The target is proteinase inhibitor I42 chagasin domain-containing protein, from a Chloroflexota bacterium.

Target sequence (possibly one domain of the protein): MATTPTAGFDVVITDTDRAVTVKSGQRIELVLHAKPGMSDWSGVNVDDYTVLRAVPTGIMAARGVTIAGYEAARPGTATIRATATPNCSPGAACPAFAMIFEVQVTVV

Starting minibinder: MKVRQIYKNGNVVDIDFDAYDPSYIILDRLPPDEPNGYEVEVDDDGSYELIAEYPSPSGSRSILQIFRRR

In silico complex, binder last:
Amino acid sequence: MATTPTAGFDVVITDTDRAVTVKSGQRIELVLHAKPGMSDWSGVNVDDYTVLRAVPTGIMAARGVTIAGYEAARPGTATIRATATPNCSPGAACPAFAMIFEVQVTVV
Amino acid sequence: MKVRQIYKNGNVVDIDFDAYDPSYIILDRLPPDEPNGYEVEVDDDGSYELIAEYPSPSGSRSILQIFRRR
């Protein structure tokens, strides 16, 4: 089901999105939920901050949820990425991998 | 894609990346002849494509493999 943006945002991007199109001037809320057994999504970055300008999202930090805000500042394409790694108990066999979330954002 | 990691002590770790559906997977492959090495079995169902390999920057004999969702 579609997720309703927080007040002050026009669009929500979640971990199921791969490519989205937004209009110049729209504000985007990125909401990433940690997967079972995995760390919170971290290292959130954008490859072109002139297209997607970082904006504040508020002060609420929820465990298991990573939130970032952007404004579609200029027509173009930018990519948002984040990384997660397995949570491993001490002494347990730990899988040796990382996962990357990526979404391509097109601003028209 | 499913991955099985088989450790020298007999422990097996199974990962089902279909449940996670990441855009990219980075696997750290440490050769099984290393003291902490492990065997890796990849069940390649075509959902991910190997796009890069390079030596780990940590200086170990491990190799990083990057898989991208098709």
């Amino acid at each position: 089901m579609a997720t309703t943006p927080t007040a002050g945002f026009d669009v929500v991007i979640t971990d199921t999105d791969r490519a989205v199109t937004v209009k110049s001037g729209q504000r985007i809320e990125l909401v990433l939920h940690a997967k079972p057994g995995m760390s919170d999504w971290s290292g959130v970055n954008v490859d072109d901050y002139t297209v997607l300008r970082a904006v504040p999202t508020g002060i609420m930090a929820a465990r298991g949820v990573t939130i970032a805000g952007y404004e579609a500042a200029r027509p173009g394409t930018a990519t948002i990425r984040a990384t997660a790694t397995p949570n491993c108990s001490p002494g347990a066999a730990c899988p040796a991998f990382a996962m990357i979330f990526e979404v391509q954002v097109t601003v028209v | 894609m499913k991955v099985r990691q088989i450790y020298k002590n007999g422990n097996v770790v199974d990962i089902d990346f279909d449940a996670y559906d990441p855009s990219y997977i980075i696997l750290d492959r440490l050769p099984p002849d290393e003291p902490n090495g492990y065997e890796v079995e990849v069940d390649d169902d075509g959902s991910y494509e190997l796009i890069a390999e390079y030596p780990s920057p940590s200086g170990s004999r491990s190799i990083l493999q990057i898989f991208r969702r098709r």

All complexes here are modeled, and all binding outcomes are predictions drawn from them, not measurements.

## Design 1: F17L/L27K

Binder loop residue F17 rests against target F97, while binder L27, in strand 3, grazes target A96 and F97. What does F17L/L27K do to predicted binding?

Result: It impairs it, and the starting design remains the parent sequence. The model cannot place this variant reliably, so neither mutation can be singled out.

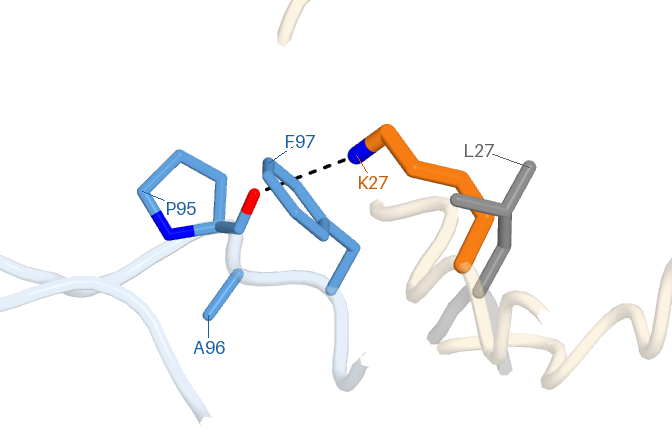
L27K is shown near target P95, A96 and F97, with the old side chain gray, the new one orange and target residues blue. Throughout, dashed lines are the polar contacts of just the one model drawn; the description keeps to bonds found in a majority of the models.

## Design 2: I15T/Y20L

Binder I15, in strand 2, contacts target P95 and F97. Binder loop residue Y20 meets target K35, M38 and M99 and hydrogen-bonds to the target's P36 backbone. Can I15T/Y20L be made without losing predicted binding?

Result: Yes, binding should improve, and this becomes the parent sequence. T15 retains only target F97. L20 gives up the hydrogen bond but keeps the other contacts and adds target F97, while binder Y38 reaches target A96. Leucine may fit this methionine-rich patch better, though either mutation could be responsible.

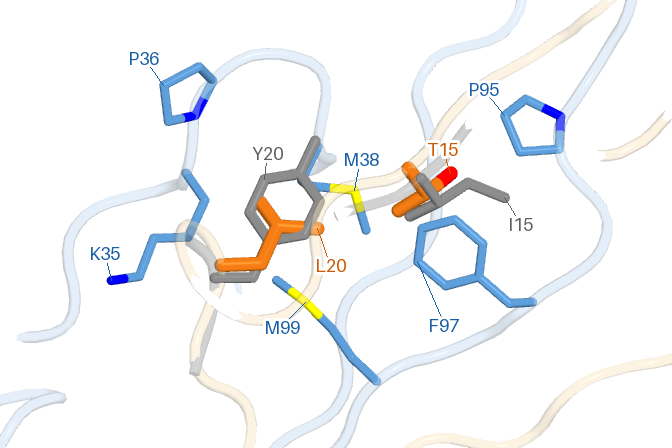
Y20L and I15T are shown with target K35, P36, M38, P95, F97 and M99.

## Design 3: F17L

Binder F17 lies against target F97. Is F17L one to keep or cut?

Result: Cut; predicted binding worsens sharply. L17 still touches target F97, so contact alone is not enough. A broad aromatic ring probably complements the target's ring better than a branched aliphatic chain.

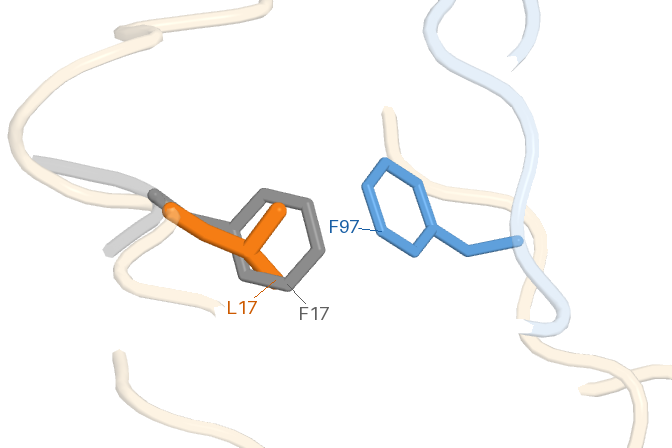
F17L is shown beside target F97.

## Design 4: Y7W/I25L/I26V

In strand 1, binder Y7 touches target A93 and hydrogen-bonds to the target's C94 backbone. In strand 3, binder I25 brushes target F97 and A98, and I26 pairs backbones with target A98 while covering target I100. Does Y7W/I25L/I26V improve modeled recognition?

Result: No, it worsens. W7 contacts target A93 and C94 without the hydrogen bond, and L25 only brushes target A98. V26 keeps the pairing but loses target I100, one plausible cost among the combined changes.

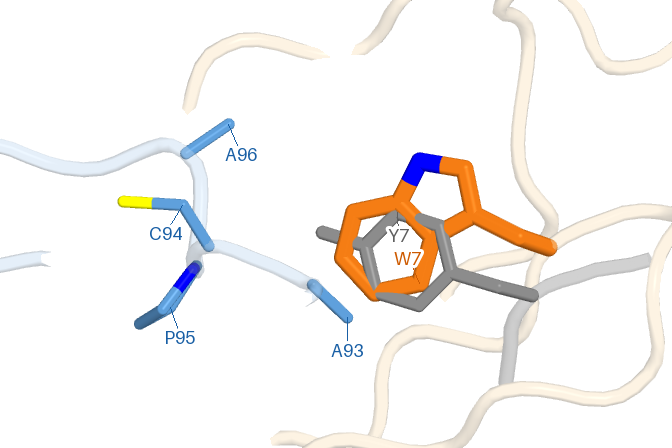
Y7W is shown with target A93, C94, P95 and A96.

## Design 5: T15E

Binder T15 sits against target F97. Is predicted binding lost with T15E?

Result: Yes, it declines. E15 reaches target P95 as well as F97, but binder L20 loses target M38. A carboxylate may be costly beside these nonpolar rings, which cannot replace the water it sheds.

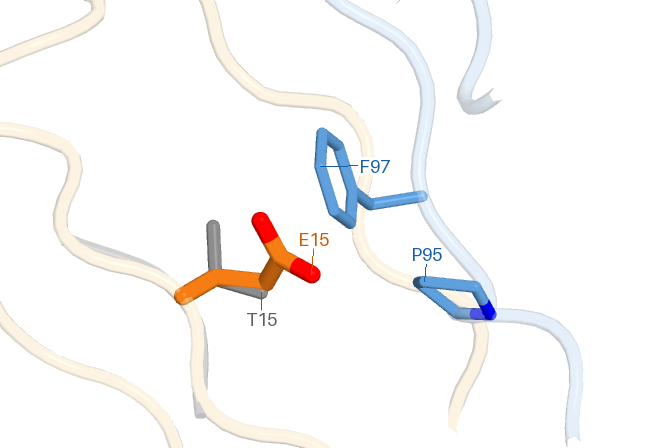
T15E is shown with target P95 and F97.

## Design 6: F17I/I26L/Y38E

Binder F17 contacts target F97, binder I26 meets target A98 and I100, and binder loop residue Y38 touches target A96. How does F17I/I26L/Y38E affect predicted affinity?

Result: It lowers it. L26 preserves the old contacts, but I17 and E38 make no lasting ones, and binder D21 loses its backbone hydrogen bond to target R18. Removing the aromatic rings is a likely cause.

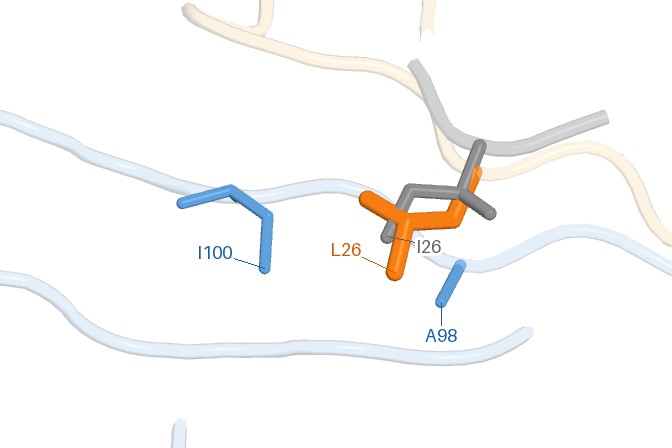
I26L is shown with target A98 and I100.

## Design 7: D21S/P22Q

In the loop before strand 3, binder D21 forms a salt bridge and a backbone hydrogen bond with target R18, and binder P22 rests on target M99. What is the expected effect of D21S/P22Q on binding?

Result: It impairs it severely, and no dependable binding arrangement emerges. Serine cannot supply the negative charge, and glutamine lacks proline's rigidity; either could matter.

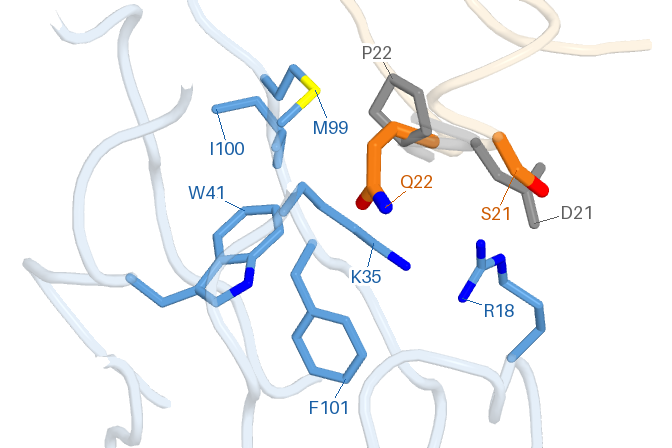
P22Q and D21S are shown near target R18, K35, M99 and I100.

## Design 8: L20G/D21E/D28N

Binder L20 contacts target K35, M38, F97 and M99, and binder D21 engages target R18. Binder D28, in strand 3, touches target A96 and pairs with its backbone. Can L20G/D21E/D28N be made without risking binding?

Result: No, predicted binding drops steeply, and the binder's placement is uncertain. Glycine removes a hydrophobic side chain and loosens the loop, making it a suspect, though its effect is not isolated.

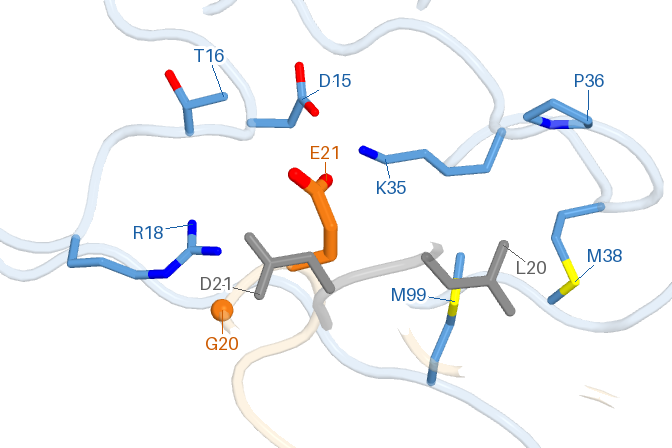
L20G and D21E, laid onto the parent's pose, are shown near target R18, K35, M38 and M99.

## Design 9: Y24R/I25R

Binder Y24, in strand 3, pairs backbones with target I100 and lies against target I100 and E102. Binder I25 skims target F97 and A98. Should Y24R/I25R be kept or cut?

Result: Cut; predicted binding is far worse, with no trustworthy model of the complex. Adjacent arginines probably suit this largely hydrophobic target strand poorly, despite its E102.

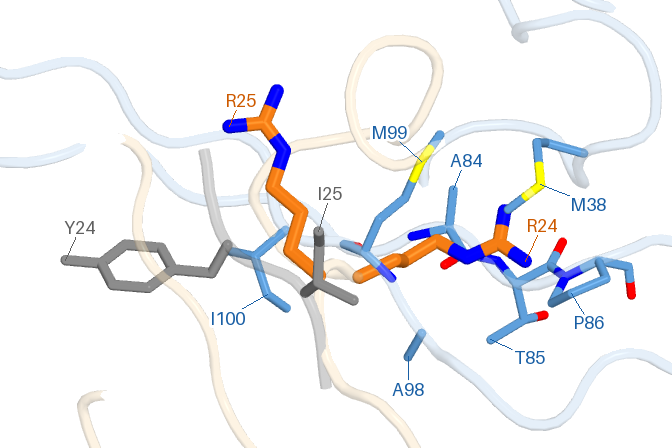
Y24R and I25R, laid onto the parent's pose, are shown near target M38, A98, M99 and I100.

## Design 10: Q5F/F17L/P22N

Binder Q5, in strand 1, touches target P95 and hydrogen-bonds to the target's A96 backbone. Binder F17 and P22 contact target F97 and M99, respectively. Does Q5F/F17L/P22N confer better predicted recognition?

Result: No, it is much worse. F5 spreads over target P95, A96 and F97, L17 keeps target F97, and N22 keeps target M99 while hydrogen-bonding to the target's I100 backbone. Binder S23 shifts from target I100 and F101 toward target R18, and binder L20 loses target K35. F17L, very costly alone, may explain much of the drop.

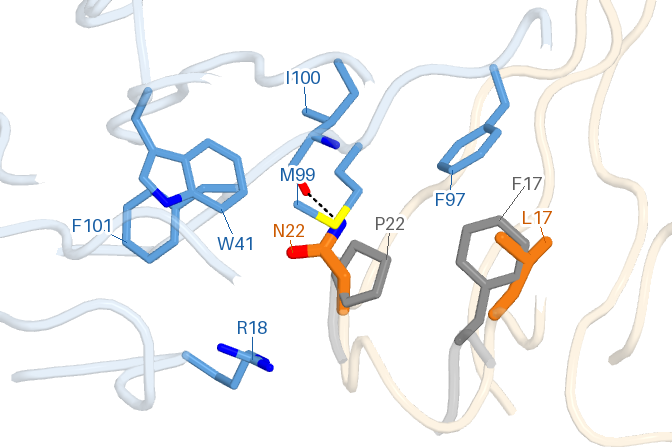
P22N and F17L are shown with target R18, F97, M99, I100 and F101.

## Design 11: Y7W/N11D/D28N

Binder Y7 meets target A93 and the C94 backbone, binder N11 in strand 2 grazes target A93, and binder D28 pairs with target A96. Is predicted binding lost with Y7W/N11D/D28N?

Result: No, it is gained, making this the parent sequence. W7 lies against target A93 and C94, D11 settles onto target A93, and N28 preserves the pairing. A larger ring and a neutral residue beside target A96 may both help. Y7W and D28N each appeared in a losing combination, which evidently need not condemn its members.

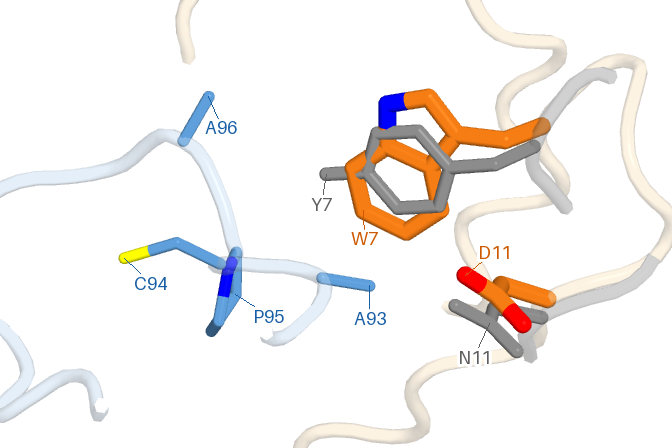
Y7W and N11D are shown with target A93, C94, P95 and A96.

## Design 12: P22A/L30K

Binder P22 touches target M99, while binder loop residue L30 has no persistent target contact. What does P22A/L30K do to predicted affinity?

Result: It lowers it. A22 still touches target M99, binder I25 now joins it, and K30 remains unengaged. The contacts do not explain the decline; lost loop rigidity might.

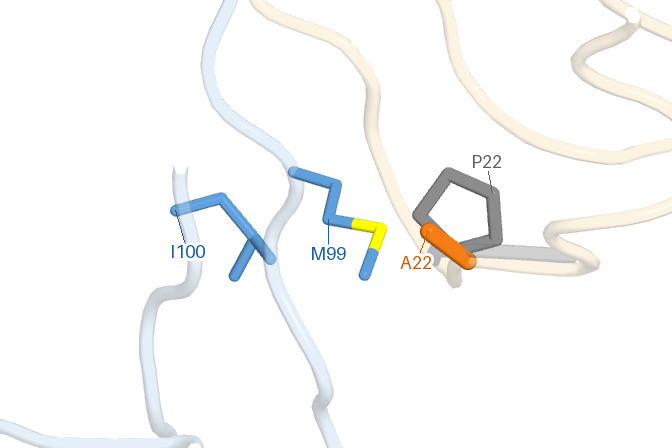
P22A is shown with target M99 and I100.

## Design 13: Y38G/R69Y

Binder Y38 contacts target A96. Binder R69, in strand 6, lies against target R18 despite their like charges. How does Y38G/R69Y affect modeled binding?

Result: It impairs it. G38 loses the contact, and Y69 only skims target R18. Any relief from charge repulsion seems outweighed by lost packing or a more flexible loop.

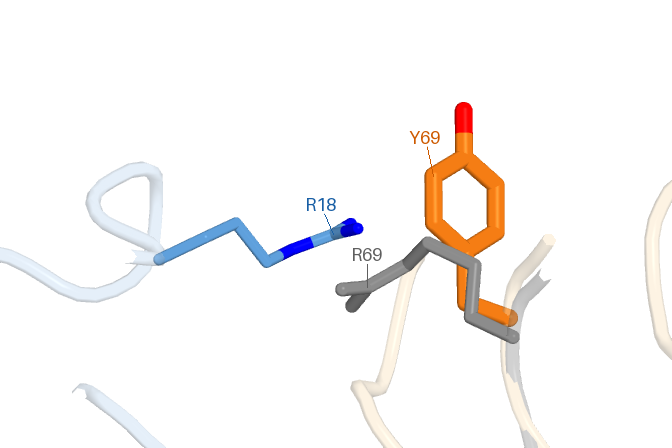
R69Y is shown beside target R18.

## Design 14: T15Q/F17I

Binder T15 and F17 both contact target F97. Can T15Q/F17I be made without losing binding?

Result: No, predicted binding drops. Q15 reaches target P95 and F97, and binder I25 moves against target F97, but I17 hardly meets it. This again suggests that position 17 needs its ring.

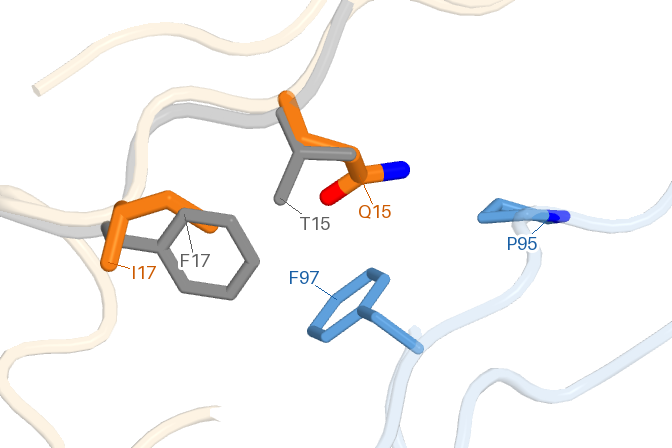
T15Q and F17I are shown with target P95 and F97.

## Design 15: D18N

Binder loop residue D18 makes no lasting target contact. Is D18N one to keep or cut?

Result: Indifferent; predicted binding is about flat, and the parent sequence keeps D18. N18 is equally unengaged, so the charge here probably matters little.

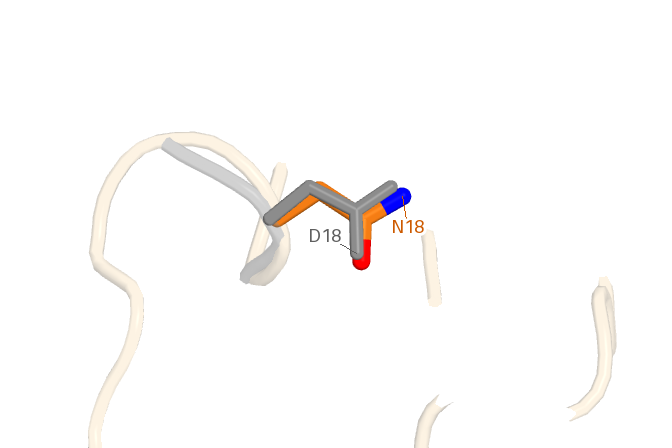
D18N is shown with no target residue close enough to draw.

## Design 16: D11E/I25E

Binder D11 touches target A93, and binder I25 brushes target F97 and A98. Does D11E/I25E improve predicted recognition?

Result: No, it worsens greatly. E11 keeps target A93, E25 only brushes target A98, and binder L20 loses target K35. A charge beside the hydrophobic target strand is the likelier problem, although the mutations are not separated.

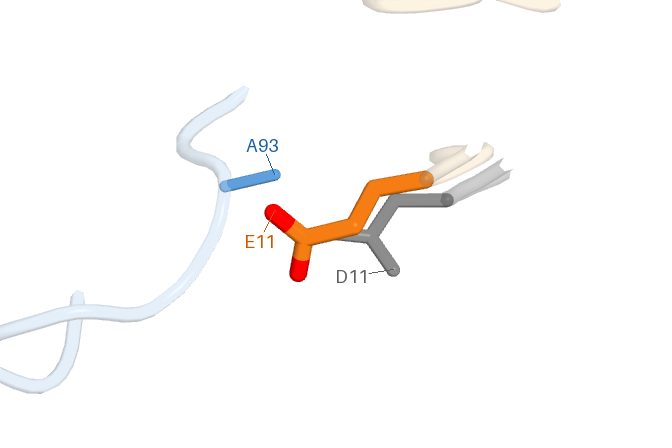
D11E is shown beside target A93.

## Design 17: Q5T

Binder Q5 contacts target P95 and hydrogen-bonds to the target's A96 backbone. Is predicted binding lost with Q5T?

Result: No, it is gained, and Q5T carries forward. T5 loses the hydrogen bond and only grazes target P95, which binder W7 now contacts. Binder V13, L20 and Y38 lose target A93, F97 and A96, respectively. These losses leave the gain hard to explain, but a short, strand-favoring threonine may make room for W7.

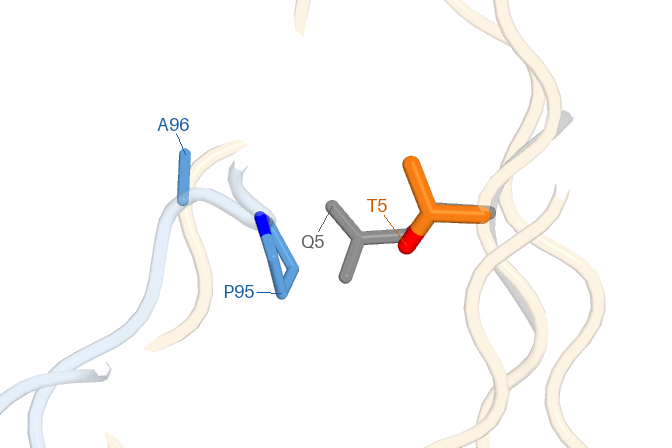
Q5T is shown with target P95 and A96.

## What the predictions favor

Design 17 is the best overall. It carries Q5T/Y7W/N11D/I15T/Y20L/D28N, has a confidently modeled interface, and is predicted to bind far better than the start.

Final sequence: MKVRTIWKNGDVVDTDFDALDPSYIILNRLPPDEPNGYEVEVDDDGSYELIAEYPSPSGSRSILQIFRRR

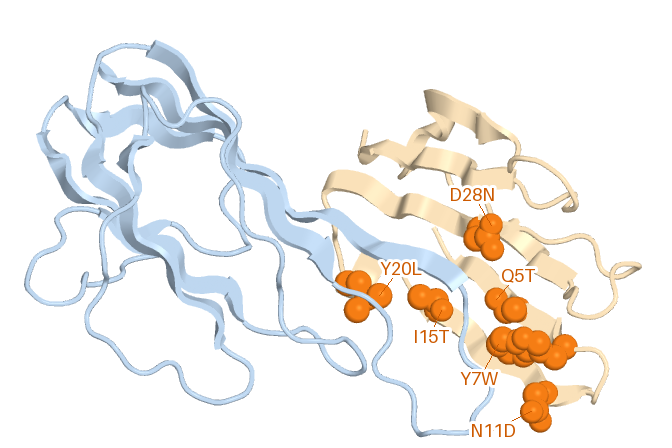
The final complex is shown with the target pale blue, the binder pale orange and side chains that differ from the start as orange spheres.

The predictions favor a binder strand that pairs with the target's exposed strand: binder S23 and Y24 with target I100, I26 with target A98, and N28 with target A96. Binder Y24 and I26 add hydrophobic cover over target I100.

Around that pairing, they favor phenylalanine at binder position 17 against target F97, the clearest side-chain preference, and short threonines at 5 and 15. With support only from combined mutations, they also favor tryptophan at 7 over target A93 to P95, leucine at 20 against target K35, M38 and M99, aspartate at 21 for target R18, and proline at 22 against target M99.

They disfavor replacing binder F17 with leucine or isoleucine, placing glutamate at 15 and, less certainly, introducing charges at 24 or 25 or glycine at 20 or 38.